The target is the Impact N-terminal domain-containing protein from Fusarium, possibly a single domain of it.

Target sequence: MSAKRAVQSVLSKPSQPPSWTASKRITEFVAHVAPVTSPSQASSYVESLLESDKRIRNATHNITAWRVRAEGIEHQQFNDDGESGAGSRLLQLMQSMELWDSMVVVTRWYGGAPLGSKRFRLITAVASDAFARAGMVGDKKEEKAKGKKKK

Starting minibinder: MVYQALREPPDVKDPEAYLRELREDHELFLAIARRAGSPRAERVVERNFREQLADARRALARR

The predicted pose of the binder on its target:
């Protein structure tokens, strides 16, 4: 009767499972990354991740960031999920890597002791590791496009 | 002139630590952009840092 949160999870199930790549887990943090082509797909992938693993679903924070380019329009967003400052740092990481059409979810379980600014380094480290394991690279290949002389 | 140092801003209990963290983030993101080999990413990282510094200075000046 009072299972309203469960009803919300059926709104946007992906037609195919997301192509997640996970980072190495560092203490209380793990990151998952996947390619995405739209903001709505990124949202549905977050729900899919939470449905796939009870431990992730029960984590203290699931911090997200994504950047997509569609028809020349850039869309980017983050969600701190209660970890103030974390989402914007994930977005900045993606910007520094020139990553598009991808997303990251960093899952954190509190260990009890406050980490202070160290938490941002760990968040960045697990996200970087996941992107690297997935082989995700940004738009840095302008040189080979220049060789063909057409923008 | 009454100096703002006589009253600490409510949300910035340690401005030096905040600025130090901002610089550390910048150094990290710049290193990442250089490793990626992207001059455009380096420009974005530099712009983000410049804007973050400007925002921090405005917040401190508003008391």
């Amino acid at each position: 009767m009072s299972a309203k949160r469960a009803v919300q999870s059926v709104l946007s199930k992906p037609s195919q499972p997301p192509s997640w790549t996970a980072s190495k887990r560092i203490t209380e943090f793990v990151a998952h990354v996947a390619p995405v082509t739209s903001p709505s797909q990124a949202s549905s992938y977050v729900e899919s991740l939470l449905e796939s693993d009870k431990r992730i679903r029960n984590a203290t924070h699931n911090i997200t960031a994504w950047r997509v380019r569609a028809e020349g329009i850039e869309h980017q967003q983050f969600n701190d999920d209660g970890e103030s400052g974390a989402g914007s740092r994930l977005l900045q990481l993606m910007q520094s890597m020139e990553l598009w059409d991808s997303m990251v979810v960093v899952t954190r379980w509190y260990g009890g002791a406050p980490l202070g600014s160290k938490r941002f380094r760990l968040i960045t480290a697990v996200a970087s590791d996941a992107f690297a394991r997935a082989g995700m690279v940004g738009d840095k290949k302008e040189e080979k496009a220049k060789g063909k002389k057409k923008k | 002139m009454v100096y703002q140092a006589l009253r600490e801003p409510p949300d910035v209990k340690d401005p030096e630590a905040y600025l130090r963290e901002l610089r550390e983030d910048h150094e990290l993101f710049l290193a990442i952009a250089r490793r990626a080999g992207s001059p455009r990413a380096e420009r974005v990282v530099e712009r983000n840092f410049r804007e973050q510094l400007a925002d921090a200075r405005r917040a401190l000046a508003r008391r």

None of these binders has been made or tested, so all structures and binding effects are predictions.

Round 1 introduces p.Asp25Tyr and p.Ile32Ala into the binder's second helix, and predicted binding is much weaker. In the starting design, Asp25 forms a salt bridge with target Arg89, while Ile32 rests against target Ser96 and Met97. The variant cannot be placed reliably on the target. Losing the charge pair, the nonpolar bulk or both could be responsible. The starting design remains the parent, the best design so far, on which the next mutations are made.

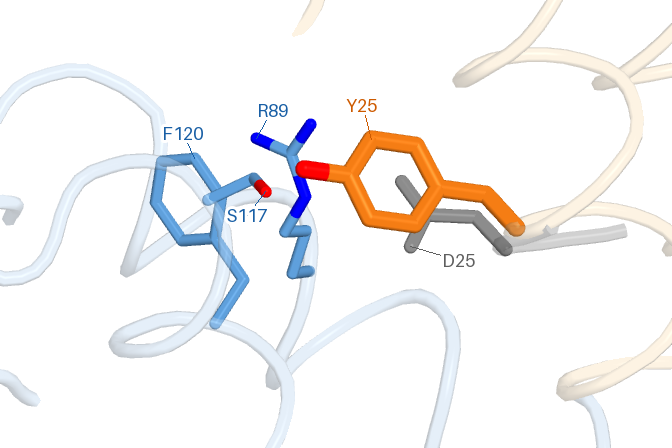
The p.Asp25Tyr variant is laid onto the parent's pose near target Arg89, Ser117 and Phe120, with the old side chain gray, the new one orange and target residues blue. Throughout, dashed lines are the polar contacts of just the one model drawn; a bond that most other predictions lack is treated as absent in the text.

Round 2 combines p.Gln4Met in the first helix with p.Ala36Lys in the second, and predicted affinity increases. Gln4 has no consistent target contact, and Met4 only grazes target Gln95. Ala36 brushes target Ser96 and Lys140, whereas the longer Lys36 lies against target Met97. Binder Ala41 loses its contact with Ser96. Lysine's hydrocarbon stem plausibly suits the methionine, though either mutation could supply the gain. Both are carried forward in the new parent.

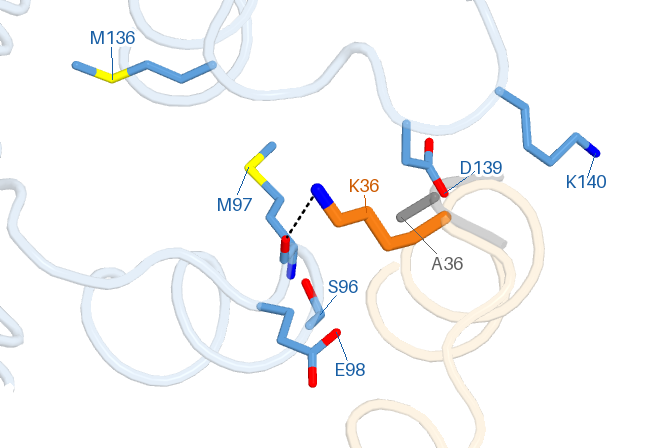
The p.Ala36Lys site is shown with target Ser96, Met97, Glu98 and Lys140.

Round 3 makes p.Leu6Ile in the first helix and p.Ser38Lys in the loop after the second. The pair is predicted to diminish binding greatly. Ile6 meets target Gln92 more fully than Leu6 does, binder Lys36 gains contact and a backbone hydrogen bond with target Val137, and binder Ala41 regains target Ser96. However, Ser38's hydrogen bond to target Glu98 disappears, and Lys38 touches that glutamate without forming a salt bridge. A well-placed hydroxyl may be worth more here than an opposite charge.

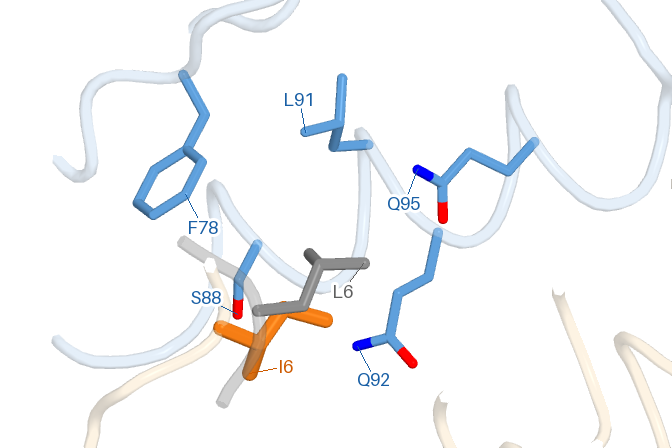
Target Phe78, Ser88, Gln92 and Gln95 are drawn around p.Leu6Ile.

Round 4 puts p.Leu28Tyr and p.Ala33Trp into the second helix, and predicted affinity decreases sharply. The parent's Leu28 sits against target Thr124, and Ala33 lightly touches target Ser96. No dependable pose emerges for the variant. Both replacements add aromatic bulk, so crowding is a reasonable guess.

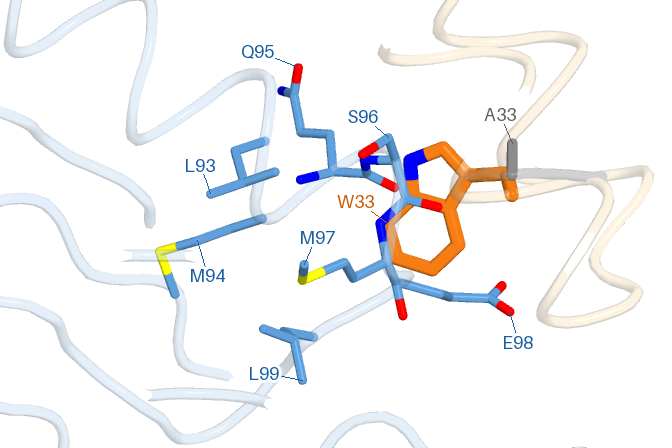
Overlaid on the parent's pose, p.Ala33Trp appears beside target Leu93, Ser96 and Met97.

In round 5, p.Ala33Lys in the second helix accompanies p.Gln52Ser in the third, and predicted binding is far weaker. Ala33 and Gln52 make only glancing contacts, with target Ser96 and Gln92 respectively, yet the variant's placement becomes uncertain. Lysine and tryptophan are both much larger than alanine, which suggests little room at position 33, although neither is tested alone.

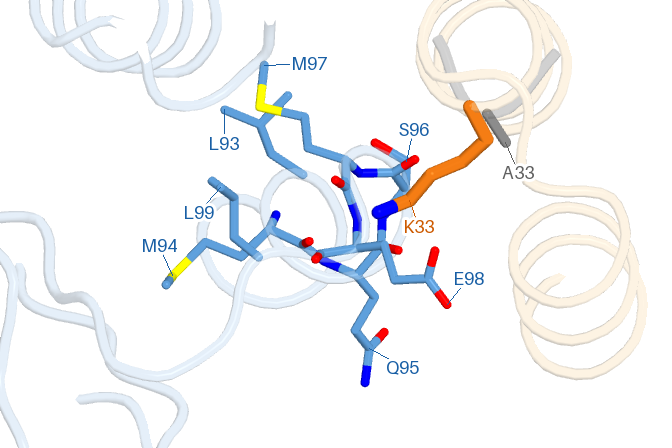
The p.Ala33Lys variant is superposed on the parent's pose, with target Ser96, Met97 and Glu98 nearby.

Round 6 tests p.Asp25Tyr by itself, and it is predicted to diminish binding. Tyr25 lies against target Arg89 and Phe120 and hydrogen-bonds to the backbone of target Phe120 and Arg121, but Asp25's salt bridge to Arg89 is gone. The new contacts apparently fail to replace that charge pair. The loss is milder than in round 1, hinting that p.Ile32Ala did harm there, though the parents differ.

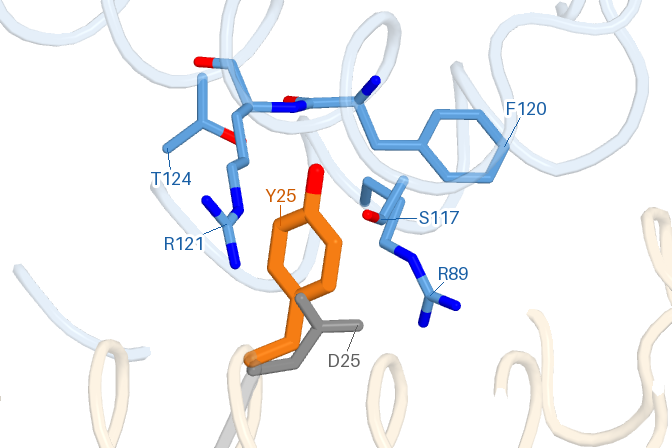
Here p.Asp25Tyr is seen with target Arg89, Phe120 and Arg121.

With p.Glu21Tyr and p.Phe29Tyr, both in the second helix, round 7 gives a large decrease in predicted affinity. In the parent, Glu21 pairs with target Arg89 and touches target Ser117, while Phe29 covers target Gln92, Leu93 and Ser96. The variant has no trustworthy pose. A hydroxyl added to the ring at 29 may be costly to bury, but the change at 21 could also be responsible.

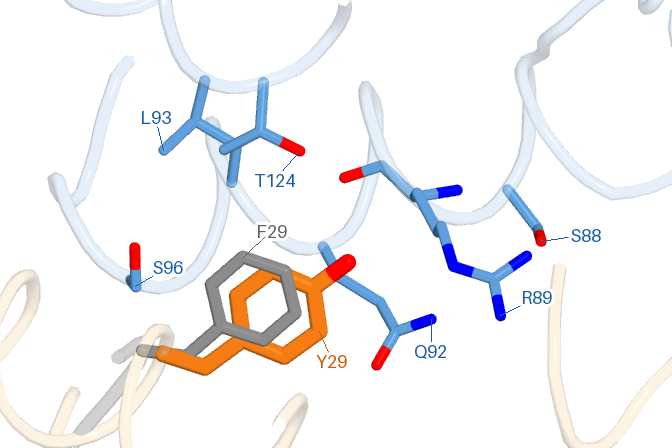
Set onto the parent's pose, p.Phe29Tyr is shown with target Gln92, Leu93 and Ser96.

Round 8 brings p.Asp25Leu in the second helix and p.Asn48Leu in the third, and predicted binding is much weaker. Asp25 bridges to target Arg89, and Asn48 hydrogen-bonds to target Gln95. Leucine's side chain can do neither, which probably explains why the variant finds no reliable position.

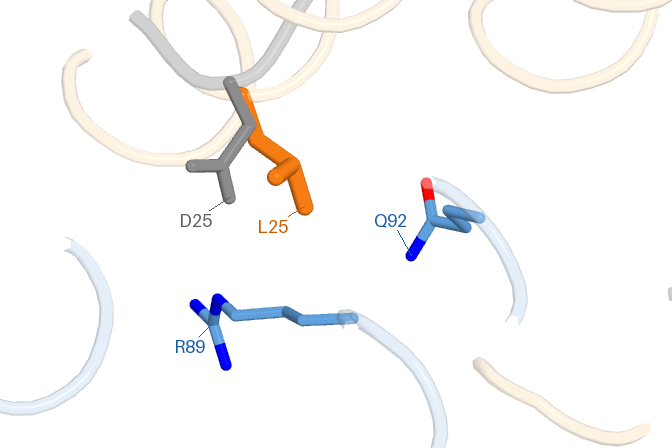
The p.Asp25Leu variant is laid over the parent's pose near target Arg89 and Gln92.

Round 9 pairs p.Asp25Ile with p.Gln52His, and predicted affinity decreases steeply. The mutations remove the salt bridge to target Arg89 and alter a marginal contact with target Gln92, and the resulting pose is too uncertain to interpret. Tyrosine, leucine and isoleucine at 25 have all appeared in weaker predicted binders, consistent with Arg89 favoring an acidic partner.

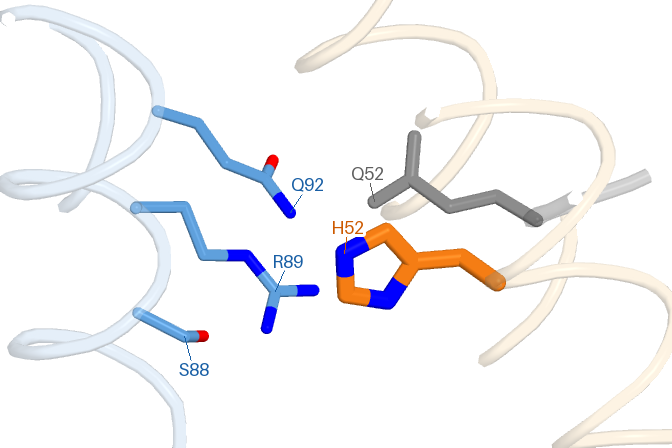
Target Ser88, Arg89 and Gln92 accompany p.Gln52His.

Round 10 makes p.Leu6Pro in the first helix and p.Lys36Arg in the second, and predicted binding is weaker. Pro6 loses Leu6's faint contact with target Gln92. Arg36 keeps Lys36's contact with target Met97, adds a hydrogen bond to its backbone and reaches target Gly138. Elsewhere, binder Arg40 loses its salt bridge to target Glu74, and binder Arg7 approaches the like-charged target Arg89. These electrostatic costs, or proline's tendency to disrupt a helix, may outweigh the added contacts.

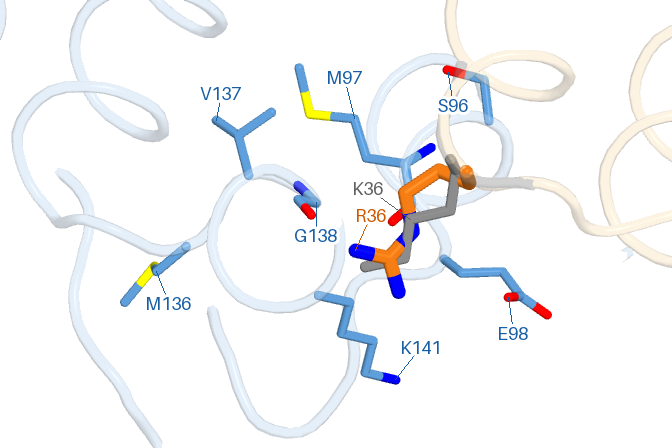
The view of p.Lys36Arg includes target Met97, Glu98 and Gly138.

Round 11 combines p.Asp25Glu with p.Gln52Met, which together are predicted to boost binding. Glu25 retains the salt bridge to target Arg89 and, being one methylene longer, also rests against that arginine. Met52 skims target Arg89 and Gln92, where Gln52 skimmed only Gln92. The binder shifts, its Glu21 gaining a salt bridge to target Arg121 and its Asn48 settling against Gln92. Keeping the charge while extending the reach is a plausible benefit, although the mutations are not separated. This variant becomes the parent.

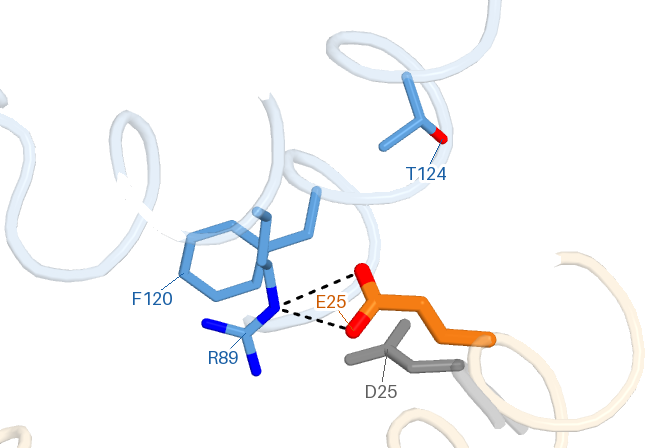
The p.Asp25Glu site is drawn with target Arg89, Phe120 and Thr124.

Round 12 tests p.Tyr18Glu in the second helix, and predicted affinity is essentially unchanged. Tyr18 hydrogen-bonds to target Arg89, whereas Glu18 merely grazes target Ser117. The pose shifts, and binder Glu8 gains a salt bridge to target Arg108 and contacts with target Tyr110 and Pro114, perhaps offsetting the loss. The parent is retained.

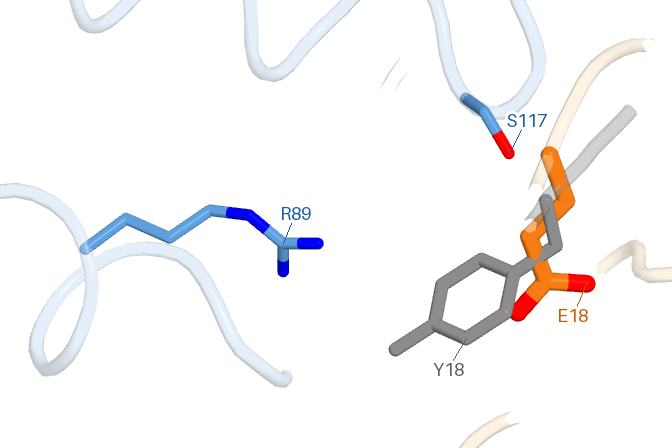
Target Arg89 and Ser117 are shown with p.Tyr18Glu.

Round 13 places p.Leu22Asp and p.Glu24Asp in the second helix, and predicted binding is far weaker. Asp22 forms a salt bridge with target Arg89, which Leu22 only brushes, and Asp24 keeps Glu24's bridge to target Arg121. These contacts do not explain the loss. Aspartate is a poorer helix former than leucine or glutamate, so the cost may lie within the binder.

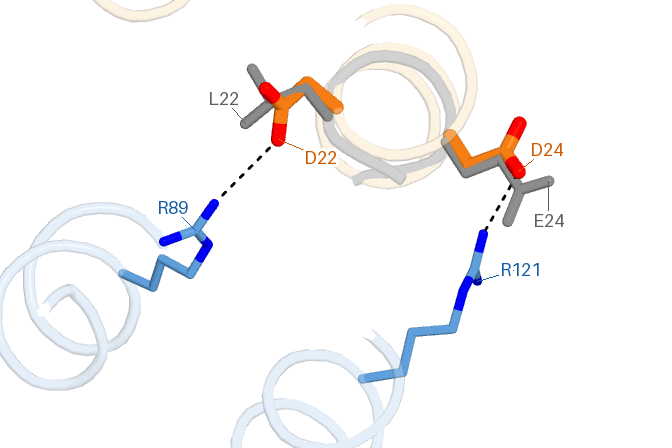
Both p.Glu24Asp and p.Leu22Asp appear with target Arg89 and Arg121.

In round 14, p.Glu25Asp and p.Lys36Ala restore the starting residues at these positions and are predicted to diminish binding substantially. Asp25 still pairs with target Arg89 but no longer lies against it. Ala36 gives up target Met97 and only skims target Ser96. The binder shifts, and its Glu21 trades target Arg121 for Arg89. The result supports the longer side chains kept from rounds 2 and 11, without showing which matters more.

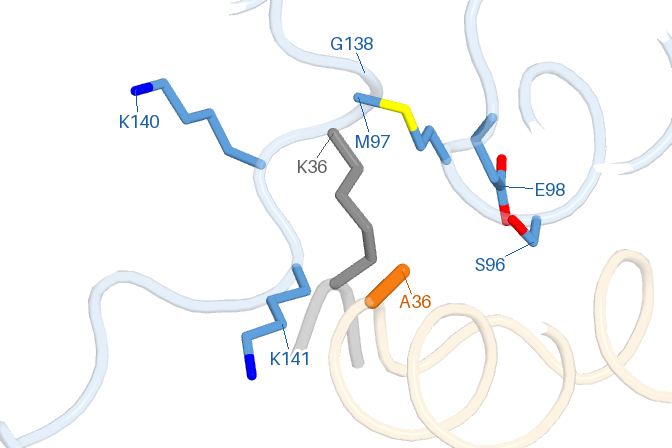
The p.Lys36Ala site is viewed with target Ser96, Met97 and Gly138.

Round 15 introduces p.Leu28Ile in the second helix and p.Val45Thr in the third, leaving predicted binding about the same. Ile28 loses Leu28's now slight contact with target Thr124. Thr45, similar to valine in shape, replaces nonpolar contact with a hydrogen bond to target Ser96, while binder Phe29 loses touch with that serine. Binder Tyr18 gains target Ser117 and Phe120, and binder Lys36 bonds to the backbone of target Gly138. Gains and losses seem to balance, and neither mutation is kept.

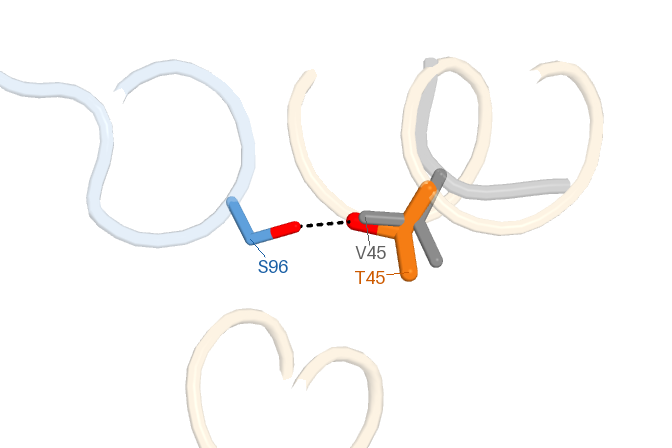
Target Ser96 is drawn beside p.Val45Thr.

Round 16 makes p.Glu24Ser and p.Glu25Lys, and predicted affinity decreases markedly. The parent's glutamates, neighbors in the second helix, pair with target Arg121 and Arg89 respectively. Serine removes one negative charge and lysine reverses the other. Lost attraction and new repulsion would account for the variant's lack of a dependable pose.

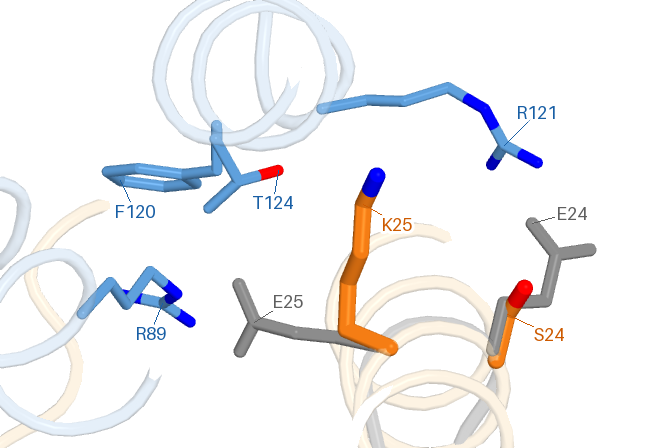
On the parent's pose, p.Glu25Lys and p.Glu24Ser are displayed with target Arg89, Phe120 and Arg121.

Round 17 joins p.Ala17Tyr in the second helix to p.Ala41His in the third, and predicted binding is much weaker. Ala17 just reaches target Ser117, and Ala41 sits against target Glu98. The variant cannot be positioned with any certainty. Either ring may be too large for a space occupied by a methyl group.

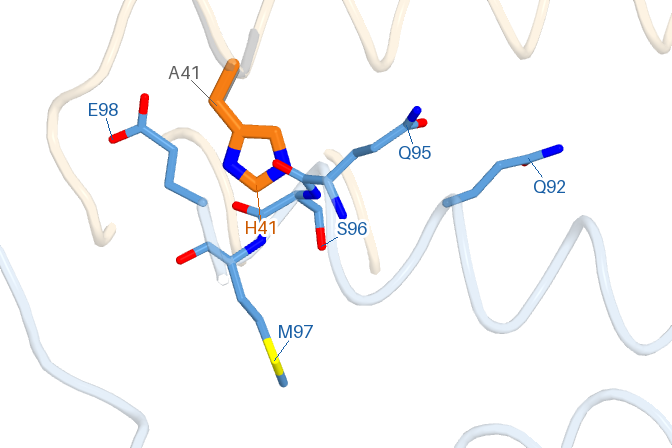
The p.Ala41His variant is overlaid on the parent's pose near target Ser96, Met97 and Glu98.

Round 18 tries p.Leu6Lys in the first helix, with no appreciable change in predicted affinity. Leu6 now only grazes target Gly85, and Lys6 makes no lasting contact, suggesting that this position contributes little to the interface. The parent stays.

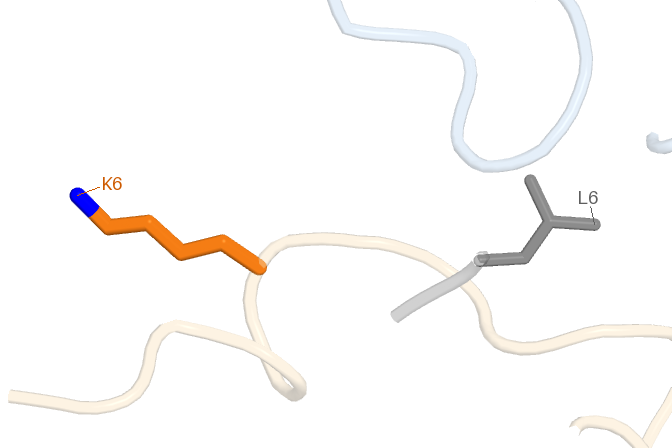
The old binder is laid onto the new pose at p.Leu6Lys, with no target residue close enough to draw.

Round 19 makes p.Glu21Leu in the second helix, and predicted binding is stronger. Glu21 touches target Ser117 and forms a salt bridge with target Arg121. Leu21 gives up the bridge but nestles against Ser117, target Phe120 and Arg121. A nonpolar side chain probably suits the phenylalanine ring and the arginine's stem, while binder Glu24 still supplies a countercharge. Tyrosine here came with a large loss in round 7, but alongside p.Phe29Tyr, so the benefit cannot be assumed for bulkier residues. The leucine is kept.

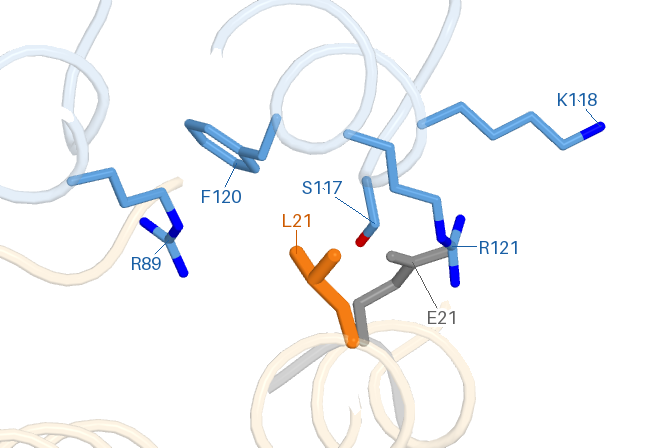
Target Ser117, Phe120 and Arg121 are shown around p.Glu21Leu.

This variant is the best design overall, carrying p.Gln4Met, p.Glu21Leu, p.Asp25Glu, p.Ala36Lys and p.Gln52Met. Its predicted binding is much stronger than the starting design's, and its interface is modelled with confidence.

Final sequence: MVYMALREPPDVKDPEAYLRLLREEHELFLAIARRKGSPRAERVVERNFREMLADARRALARR

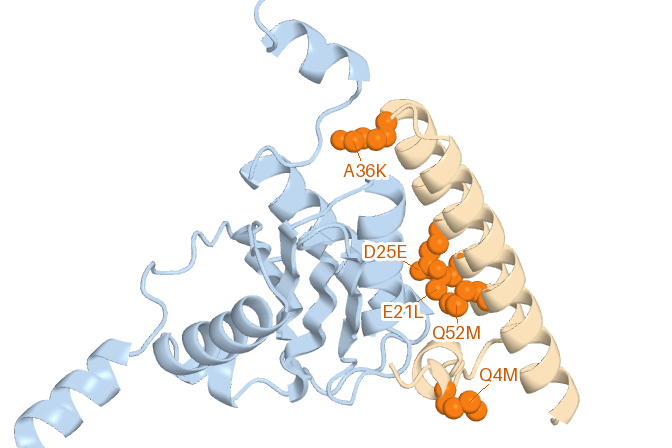
The whole final complex shows the target in pale blue, the binder in pale orange and side chains that differ from the start as orange spheres.

The predictions favor a binder whose second helix offers both acidic and nonpolar side chains. Glutamates at binder positions 24 and 25 pair with target Arg121 and Arg89. Leucine suits position 21, beside target Phe120, which binder Pro10 also touches. Binder Tyr18 hydrogen-bonds to Arg89 but appears replaceable. Farther along, binder Phe29 and Ile32 cover the target helix from Gln92 to Met97, and the long Lys36 reaches target Met97, Glu98 and the backbone of Gly138.

The binder's following loop and third helix add polar partners: Ser38 for target Glu98, Arg40 for target Glu74 and Asn48 for target Gln95. Its Val44 and Val45 rest against target Gln95 and Ser96.

Above all, the predictions favor keeping an acid at binder position 25. More tentatively, because the evidence comes from paired mutations, they argue against enlarging the alanines at 17, 33 and 41, adding a hydroxyl at 29, shrinking 32 or 36, placing aspartates at 22 and 24, and giving up the hydrogen bonds at 38 and 48.